The target is the tRNA threonylcarbamoyladenosine biosynthesis protein TsaE from Bacteroidota.

Target sequence: MQEFTLPGTAYLEAAAGALIKAAGNRKIWLFDAPMGAGKTTLIQAVCKALRLQGAFSSPTYSIVNEYHGPGGQAAYHMDLYRLKGLDEALDIGIEEYLYSGAYCFIEWPGLIEPLLPDGCFRIKMTIESDSERKILFL

Starting minibinder sequence: RRPLSREQRRERLRALRAELDRLGGDAFERLLAAVPGLDPEGRSPDDAEQDALFRRFLRAFVAFVEAQ

Co-folded model of the target and the binder:
């Protein structure tokens, strides 16, 4: 178990670097954090550190947002907060994303736990104060 | 969006068997019987058929999980 104290947003680049180093070759990242912890902001910092750009985005109609990096690799940012059940996860083709070999940064992964492969990178965030977060990761 | 490869389907089915076996009983074999023709060892040469059967298996699996 590793820990990174995030005193404020000025430290997001360092936090992203720590997570990337800890993840190794693990591509499926699971973010367990309360509402308002900054999951999306941290994921964006990780995407920036990986040189991923949002070449296609459909934020109002899409659970899955696609990014592209150097050499054309894809990465997926998924916010599963609105999923109603495992059937809806299958309807969006979640298995195809999980087995694509691309990064998958997943917010609210609890519903899809039965569908997850082994070897996911698990990240927990806690809110310490208005500006400070604590990031725990395996 | 591509279907899983033959190796990926085999690995996924092995993982699902292990998960279901932890519950006891014969749940994996019962689910497999509900999808005739699915080859969990990946020996069938018909990848398109096996992908379709694998997707049917996943639907049966999630229905089973949600019924627990």
């Amino acid at each position: 178990m590793q820990e990174f104290t995030l005193p404020g947003t000025a430290y997001l680049e360092a936090a992203a670097g720590a997570l990337i180093k800890a993840a190794g070759n693990r591509k499926i990242w699971l973010f367990d954090a309360p509402m308002g912890a900054g999951k999306t902001t941290l994921i964006q910092a990780v995407c920036k550190a990986l040189r991923l750009q949002g070449a296609f985005s459909s934020p109002t109609y899409s659970i899955v947002n696609e990014y592209h990096g150097p050499g054309g690799q894809a990465a997926y940012h998924m916010d599963l907060y609105r999923l109603k059940g495992l059937d809806e996860a299958l309807d969006i083709g979640i298995e195809e994303y999980l087995y694509s070999g691309a990064y998958c940064f997943i917010e609210w992964p609890g519903l899809i736990e039965p569908l997850l492969p082994d070897g996911c990178f698990r990240i927990k965030m806690t809110i310490e104060s208005d500006s400070e977060r604590k990031i725990l990761f395996l | 969006r591509r279907p899983l490869s033959r190796e990926q389907r085999r690995e996924r089915l092995r993982a699902l068997r292990a998960e279901l076996d932890r519950l006891g009983g014969d749940a994996f074999e019962r689910l497999l019987a509900a999808v005739p023709g699915l080859d969990p060892e990946g020996r069938s040469p018909d990848d398109a058929e096996q992908d379709a059967l694998f997707r049917r298996f996943l639907r049966a699996f999630v229905a089973f999980v949600e019924a627990q």

The structures and the effect of every sequence change are inferred from computer predictions, not measured.

What happens when the binder's arginine 55, in helix 3, is swapped to tyrosine? Predicted affinity falls, and the starting design remains the parent sequence. Arg55 forms a salt bridge with the target's Glu96, which a neutral tyrosine cannot do. That loss is a plausible cause, though the variant cannot be placed reliably on the target.

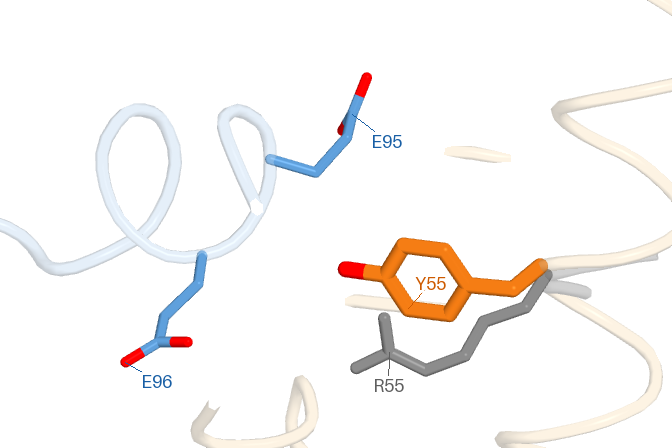
Arginine 55 to tyrosine near the target's Glu95 and Glu96, with the old side chain in gray, the new one in orange and target residues in blue. Here and below, any dashes link polar atoms that lie close in one sampled model; the text goes by what most predictions agree on, which may be fewer bonds.

How does swapping alanine 18 to arginine, in helix 1, fare? Predicted affinity stays about level, so the swap is not kept. Neither side chain makes a lasting contact with the target, and the added charge appears to find no partner.

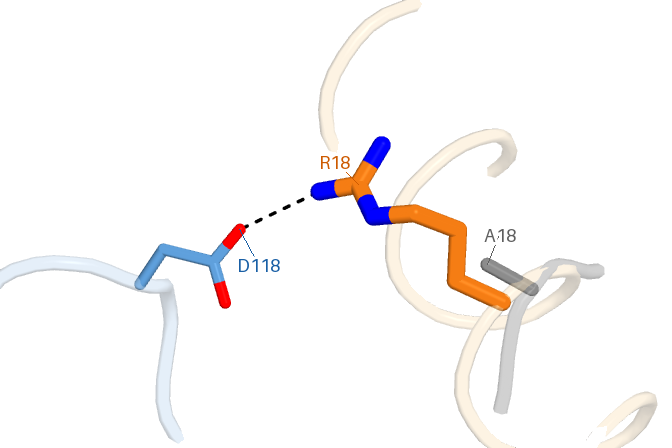
Alanine 18 to arginine, shown with the target's Asp118.

What about glutamine 8 to methionine, earlier in the same helix? The design performs much like the parent sequence in silico, and Gln8 stays. Glutamine lies against the target's Tyr99 and hydrogen bonds to its backbone. Methionine keeps the packing without the bond, while the binder's Arg1 gains a hydrogen bond to the backbone of the target's Leu90. The lost bond may be dispensable or compensated.

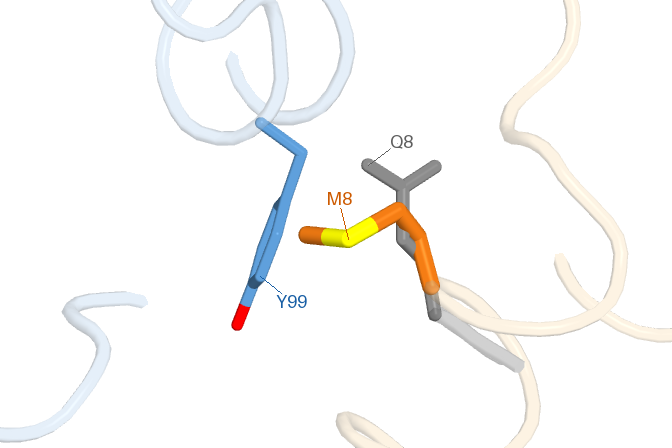
Glutamine 8 to methionine beside the target's Tyr99.

What does swapping arginine 12 to methionine, also in helix 1, do? Predicted affinity rises sharply, and this becomes the parent sequence. On the target, Arg12 forms a salt bridge with Glu95, touches Tyr99 and Leu115, and hydrogen bonds to the backbones of Pro114 and Leu115. Met12 simply rests against Glu95 and Tyr99. Meanwhile, the binder's Glu11 and Glu19 gain contacts with the target's Tyr99 and Pro114, respectively. Burying a charge among largely nonpolar groups may cost more than arginine's bonds repay, and a flexible, uncharged chain may let the helix settle better.

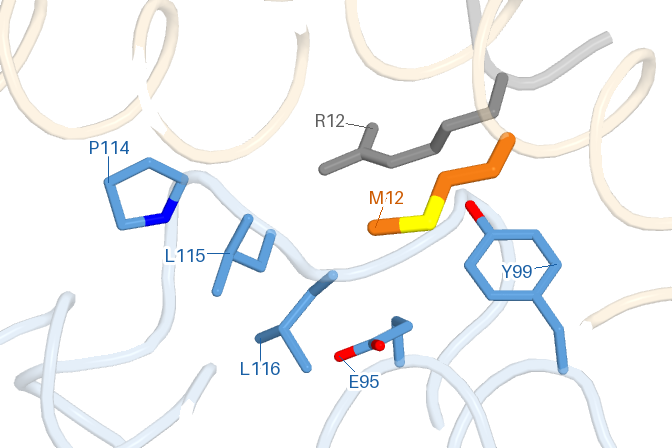
Arginine 12 to methionine among the target's Glu95, Tyr99, Pro114, Leu115 and Leu116.

How does the interface respond to swapping phenylalanine 61 to tyrosine, in helix 3? The modelled interface improves, and the swap is carried forward. Both rings sit against the target's Pro114 and Leu115, but tyrosine's hydroxyl adds a hydrogen bond to the Pro114 backbone. The binder's Leu4 also picks up contact with the target's Tyr99. The gain likely comes from adding a polar bond while preserving the ring's packing.

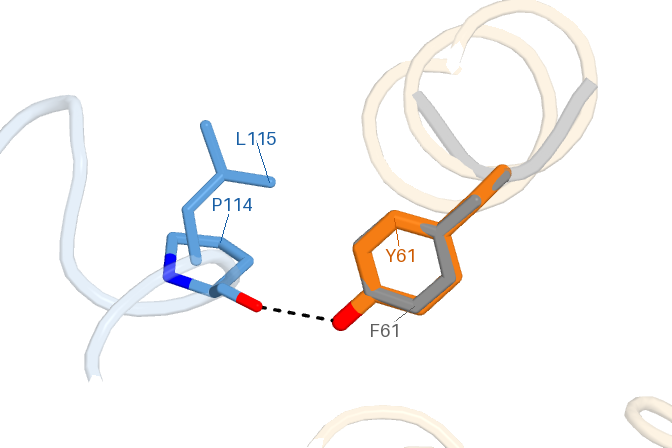
Phenylalanine 61 to tyrosine with the target's Pro114 and Leu115.

Does swapping glutamate 11 to aspartate, in helix 1, make a difference? Predicted affinity hardly moves, and Glu11 is retained. Aspartate has the same charge but is one carbon shorter, and it only grazes the target's Tyr99, where glutamate makes fuller contact. That contact seems to contribute little.

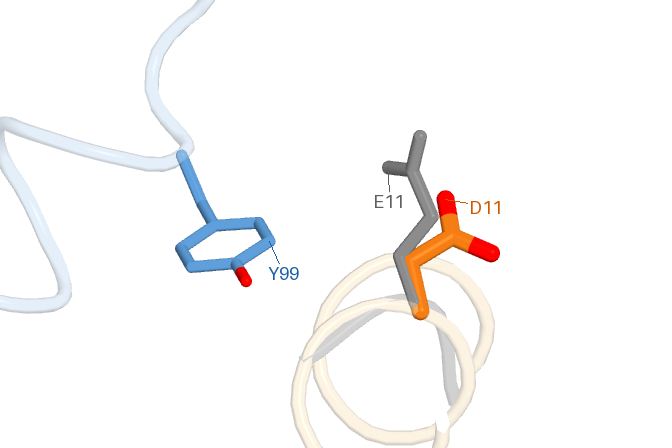
Glutamate 11 to aspartate next to the target's Tyr99.

What if the next step takes methionine 12 to tyrosine? The variant underperforms in silico by a wide margin, so Met12 stays. Tyr12 keeps the contacts with the target's Glu95 and Tyr99, and also reaches Leu115 and hydrogen bonds to its backbone. However, the binder's Gln8 loses its packing against Tyr99. Both arginine and tyrosine reach Leu115 and both fare far worse than methionine, which suggests that a large side chain with a polar tip disturbs how helix 1 sits.

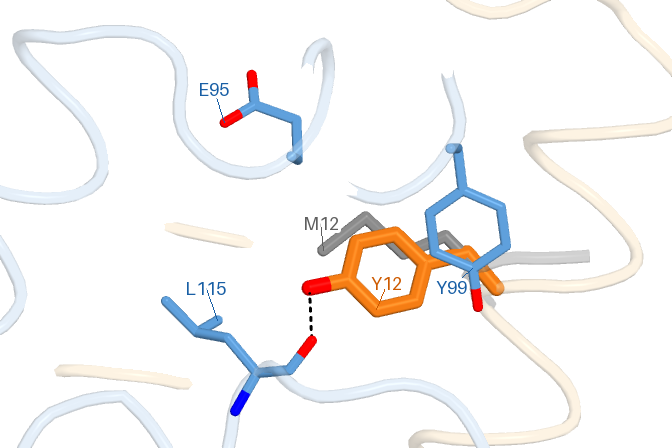
Methionine 12 to tyrosine with the target's Glu95, Tyr99 and Leu115.

And leucine 16 to glutamate, one turn further along helix 1? Predicted affinity decreases steeply, and the swap is dropped. Leu16 meets the target's Leu115, whereas Glu16 holds no stable contact, and the binder's Leu4 also comes away from the target's Glu95 and Tyr99. A carboxylate is probably a poor match for this greasy spot, with effects that spread along the binder.

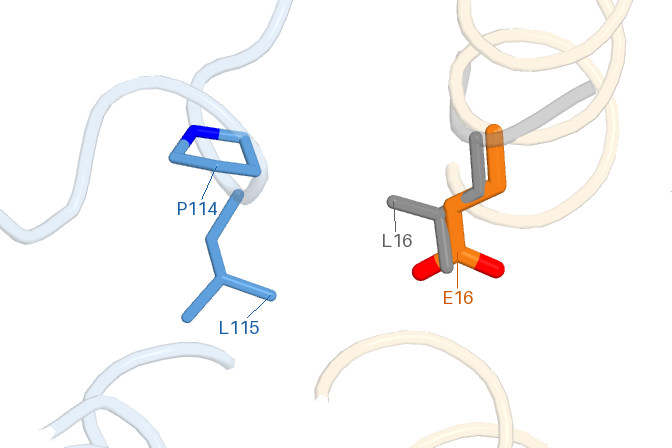
Leucine 16 to glutamate near the target's Pro114 and Leu115.

What comes of swapping glutamate 66 to phenylalanine, near the end of helix 3? The modelled interface deteriorates badly, leaving the parent sequence unchanged. Although Glu66 sits close to the like charge of the target's Asp87, it leans on the neighbouring Leu86 and hydrogen bonds to its backbone. Phenylalanine removes the repulsion but cannot make the bond, which may matter more. The variant's position on the target is too uncertain to check this.

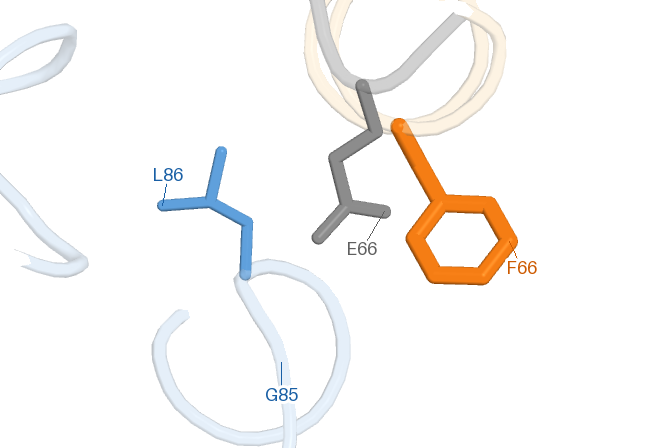
Glutamate 66 to phenylalanine by the target's Gly85 and Leu86.

Back in helix 1, how does glutamine 8 to valine compare? It underperforms the parent sequence in silico and is set aside. Valine touches the target's Tyr99 without the backbone hydrogen bond, but so does methionine, at no apparent cost. Valine's short, branched shape may instead shift the binder's opening loop. There, Arg2 loses a backbone hydrogen bond to the target's Glu96 and Leu4 loses contact with Tyr99, while Arg1 gains bonds to the target's Leu90 and Glu95.

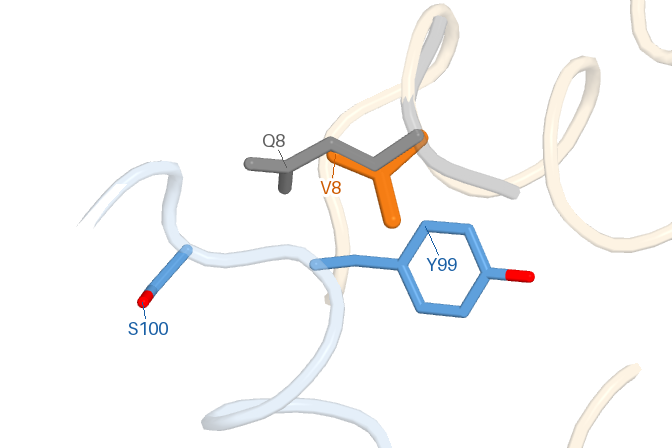
Glutamine 8 to valine with the target's Tyr99 and Ser100.

What is the effect of swapping glutamate 19 to tyrosine, further along helix 1? Predicted affinity increases, and Tyr19 joins the parent sequence. By this step, Glu19 only brushes the target's Pro114, while tyrosine lies against both Pro114 and Glu113. Aromatic rings pair well with proline, and removing a negative charge near Glu113 may help too.

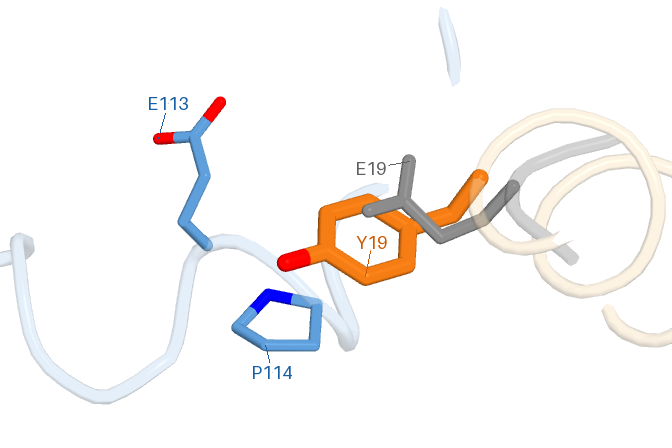
Glutamate 19 to tyrosine beside the target's Glu113 and Pro114.

Where does swapping tyrosine 61 to arginine, in helix 3, lead? Predicted affinity falls a long way, and Tyr61 is kept. Arginine can donate hydrogen bonds, but it lacks the ring that both phenylalanine and tyrosine lay against the target's Pro114 and Leu115. A charge probably suits this nonpolar patch poorly, though the prediction offers no dependable arrangement in which to read the new contacts.

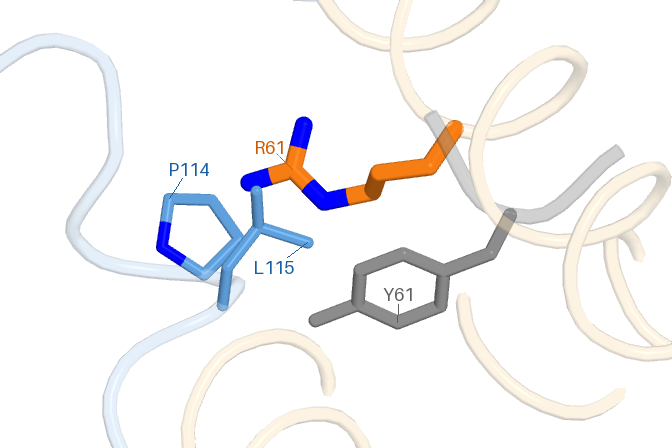
Tyrosine 61 to arginine with the target's Pro114 and Leu115.

What about glutamine 8 to asparagine? The modelled interface is about as good as before, and Gln8 remains. The shorter amide preserves both the packing against the target's Tyr99 and the hydrogen bond to its backbone, so this helix 1 position seems to allow some variation in length.

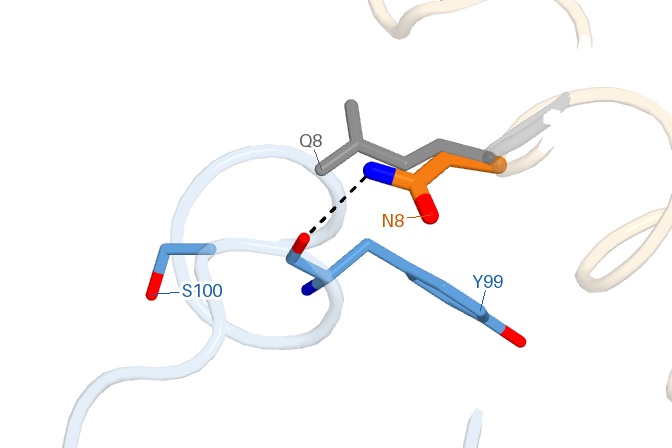
Glutamine 8 to asparagine near the target's Tyr99 and Ser100.

How does the design fare on swapping tyrosine 19 to lysine? It roughly ties with the parent sequence in silico, so Tyr19 stays. Lysine still touches the target's Pro114 and hydrogen bonds to the backbones of Glu113 and Leu116, while the binder's Leu16 loses contact with the target's Leu115. Tyrosine and lysine both offer reach without a negative charge, which may count for more here than a ring.

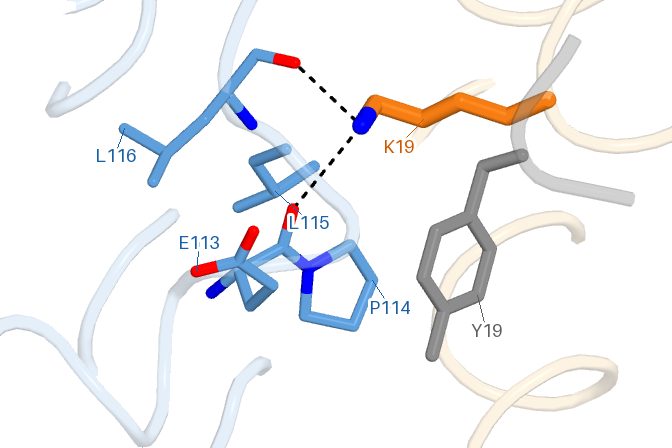
Tyrosine 19 to lysine among the target's Glu113, Pro114, Leu115 and Leu116.

What does swapping alanine 15 to serine, in helix 1, change? Predicted affinity is essentially unchanged, and the swap is not adopted. Ala15 sits at the fringe of the target's Tyr99, Leu116 and Pro117, and serine's hydroxyl makes a hydrogen bond to the Leu116 backbone. That bond may do little more than replace one with water.

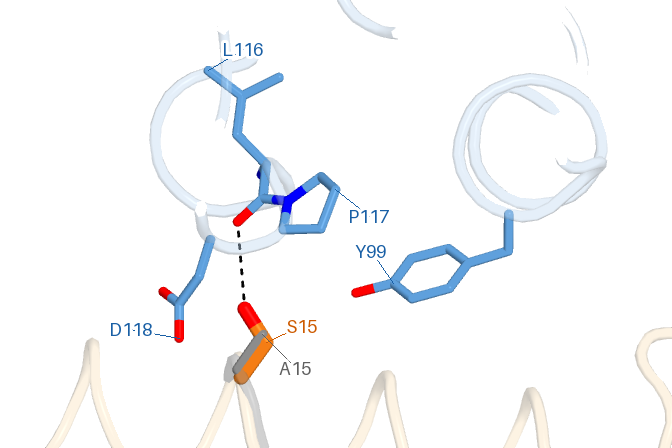
Alanine 15 to serine with the target's Tyr99, Leu116, Pro117 and Asp118.

And glutamate 11 to tryptophan, a turn earlier? Predicted affinity holds about steady, and the parent sequence keeps Glu11. The large ring retains contact with the target's Tyr99 and extends to Pro117. The binder's Ala15 gains packing against Tyr99 as its Leu4 loses it, so the changes may cancel out.

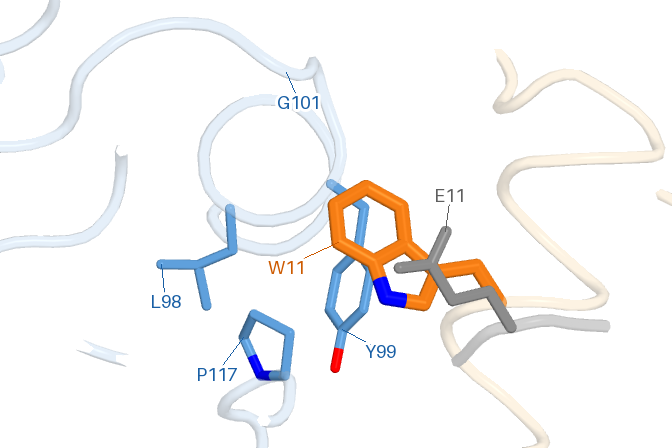
Glutamate 11 to tryptophan near the target's Leu98, Tyr99, Gly101 and Pro117.

What follows from swapping leucine 4 to valine, in the binder's opening loop? The modelled interface deteriorates, and Leu4 stays. Leucine spans the target's Glu95, Glu96 and Tyr99, while the shorter valine reaches only Glu96. The lost coverage is the likely cause.

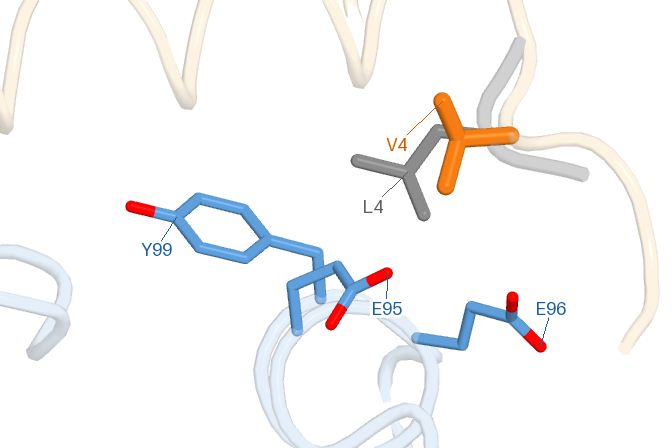
Leucine 4 to valine with the target's Glu95, Glu96 and Tyr99.

The best design carries three swaps: arginine 12 to methionine, phenylalanine 61 to tyrosine and glutamate 19 to tyrosine. It far outperforms the starting design in silico, and its interface is predicted with confidence.

Final sequence: RRPLSREQRREMLRALRAYLDRLGGDAFERLLAAVPGLDPEGRSPDDAEQDALFRRFLRAYVAFVEAQ

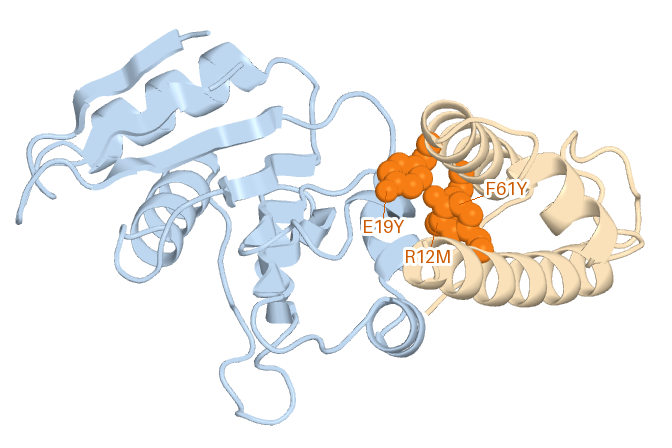
The whole final complex, with the target in pale blue, the binder in pale orange and the side chains that differ from the start as orange spheres.

For TsaE, the predictions favor a binder that covers the target's Tyr99, Pro114 and Leu115 with mostly uncharged side chains. On binder helix 1, that means a flexible, nonpolar methionine at 12, a leucine at 16, and a long, non-acidic residue such as tyrosine or lysine at 19. The opening loop benefits from leucine's reach at 4. On helix 3, position 61 does best with an aromatic ring that can also hydrogen bond to the target's backbone.

The predictions also favor keeping the binder's Arg55, which in the final model pairs with the target's Glu95 and Glu96, and its Glu66, which bonds to the backbone of the target's Leu86. The binder's Arg59 pairs with the target's Asp87 and Asp91, and binder residues Leu58, Val62 and Val65 add nonpolar packing, although no step tests these four.

Binder positions 11, 15 and 18 are indifferent to the swaps tried, and position 8 accepts glutamine, asparagine or methionine. The choices to avoid are arginine or tyrosine at 12, glutamate at 16 or 19, arginine at 61, tyrosine at 55, phenylalanine at 66, and valine at 4 or 8. Extra hydrogen bonds alone do not reliably raise predicted affinity, and they seem to help most when the side chain already fits.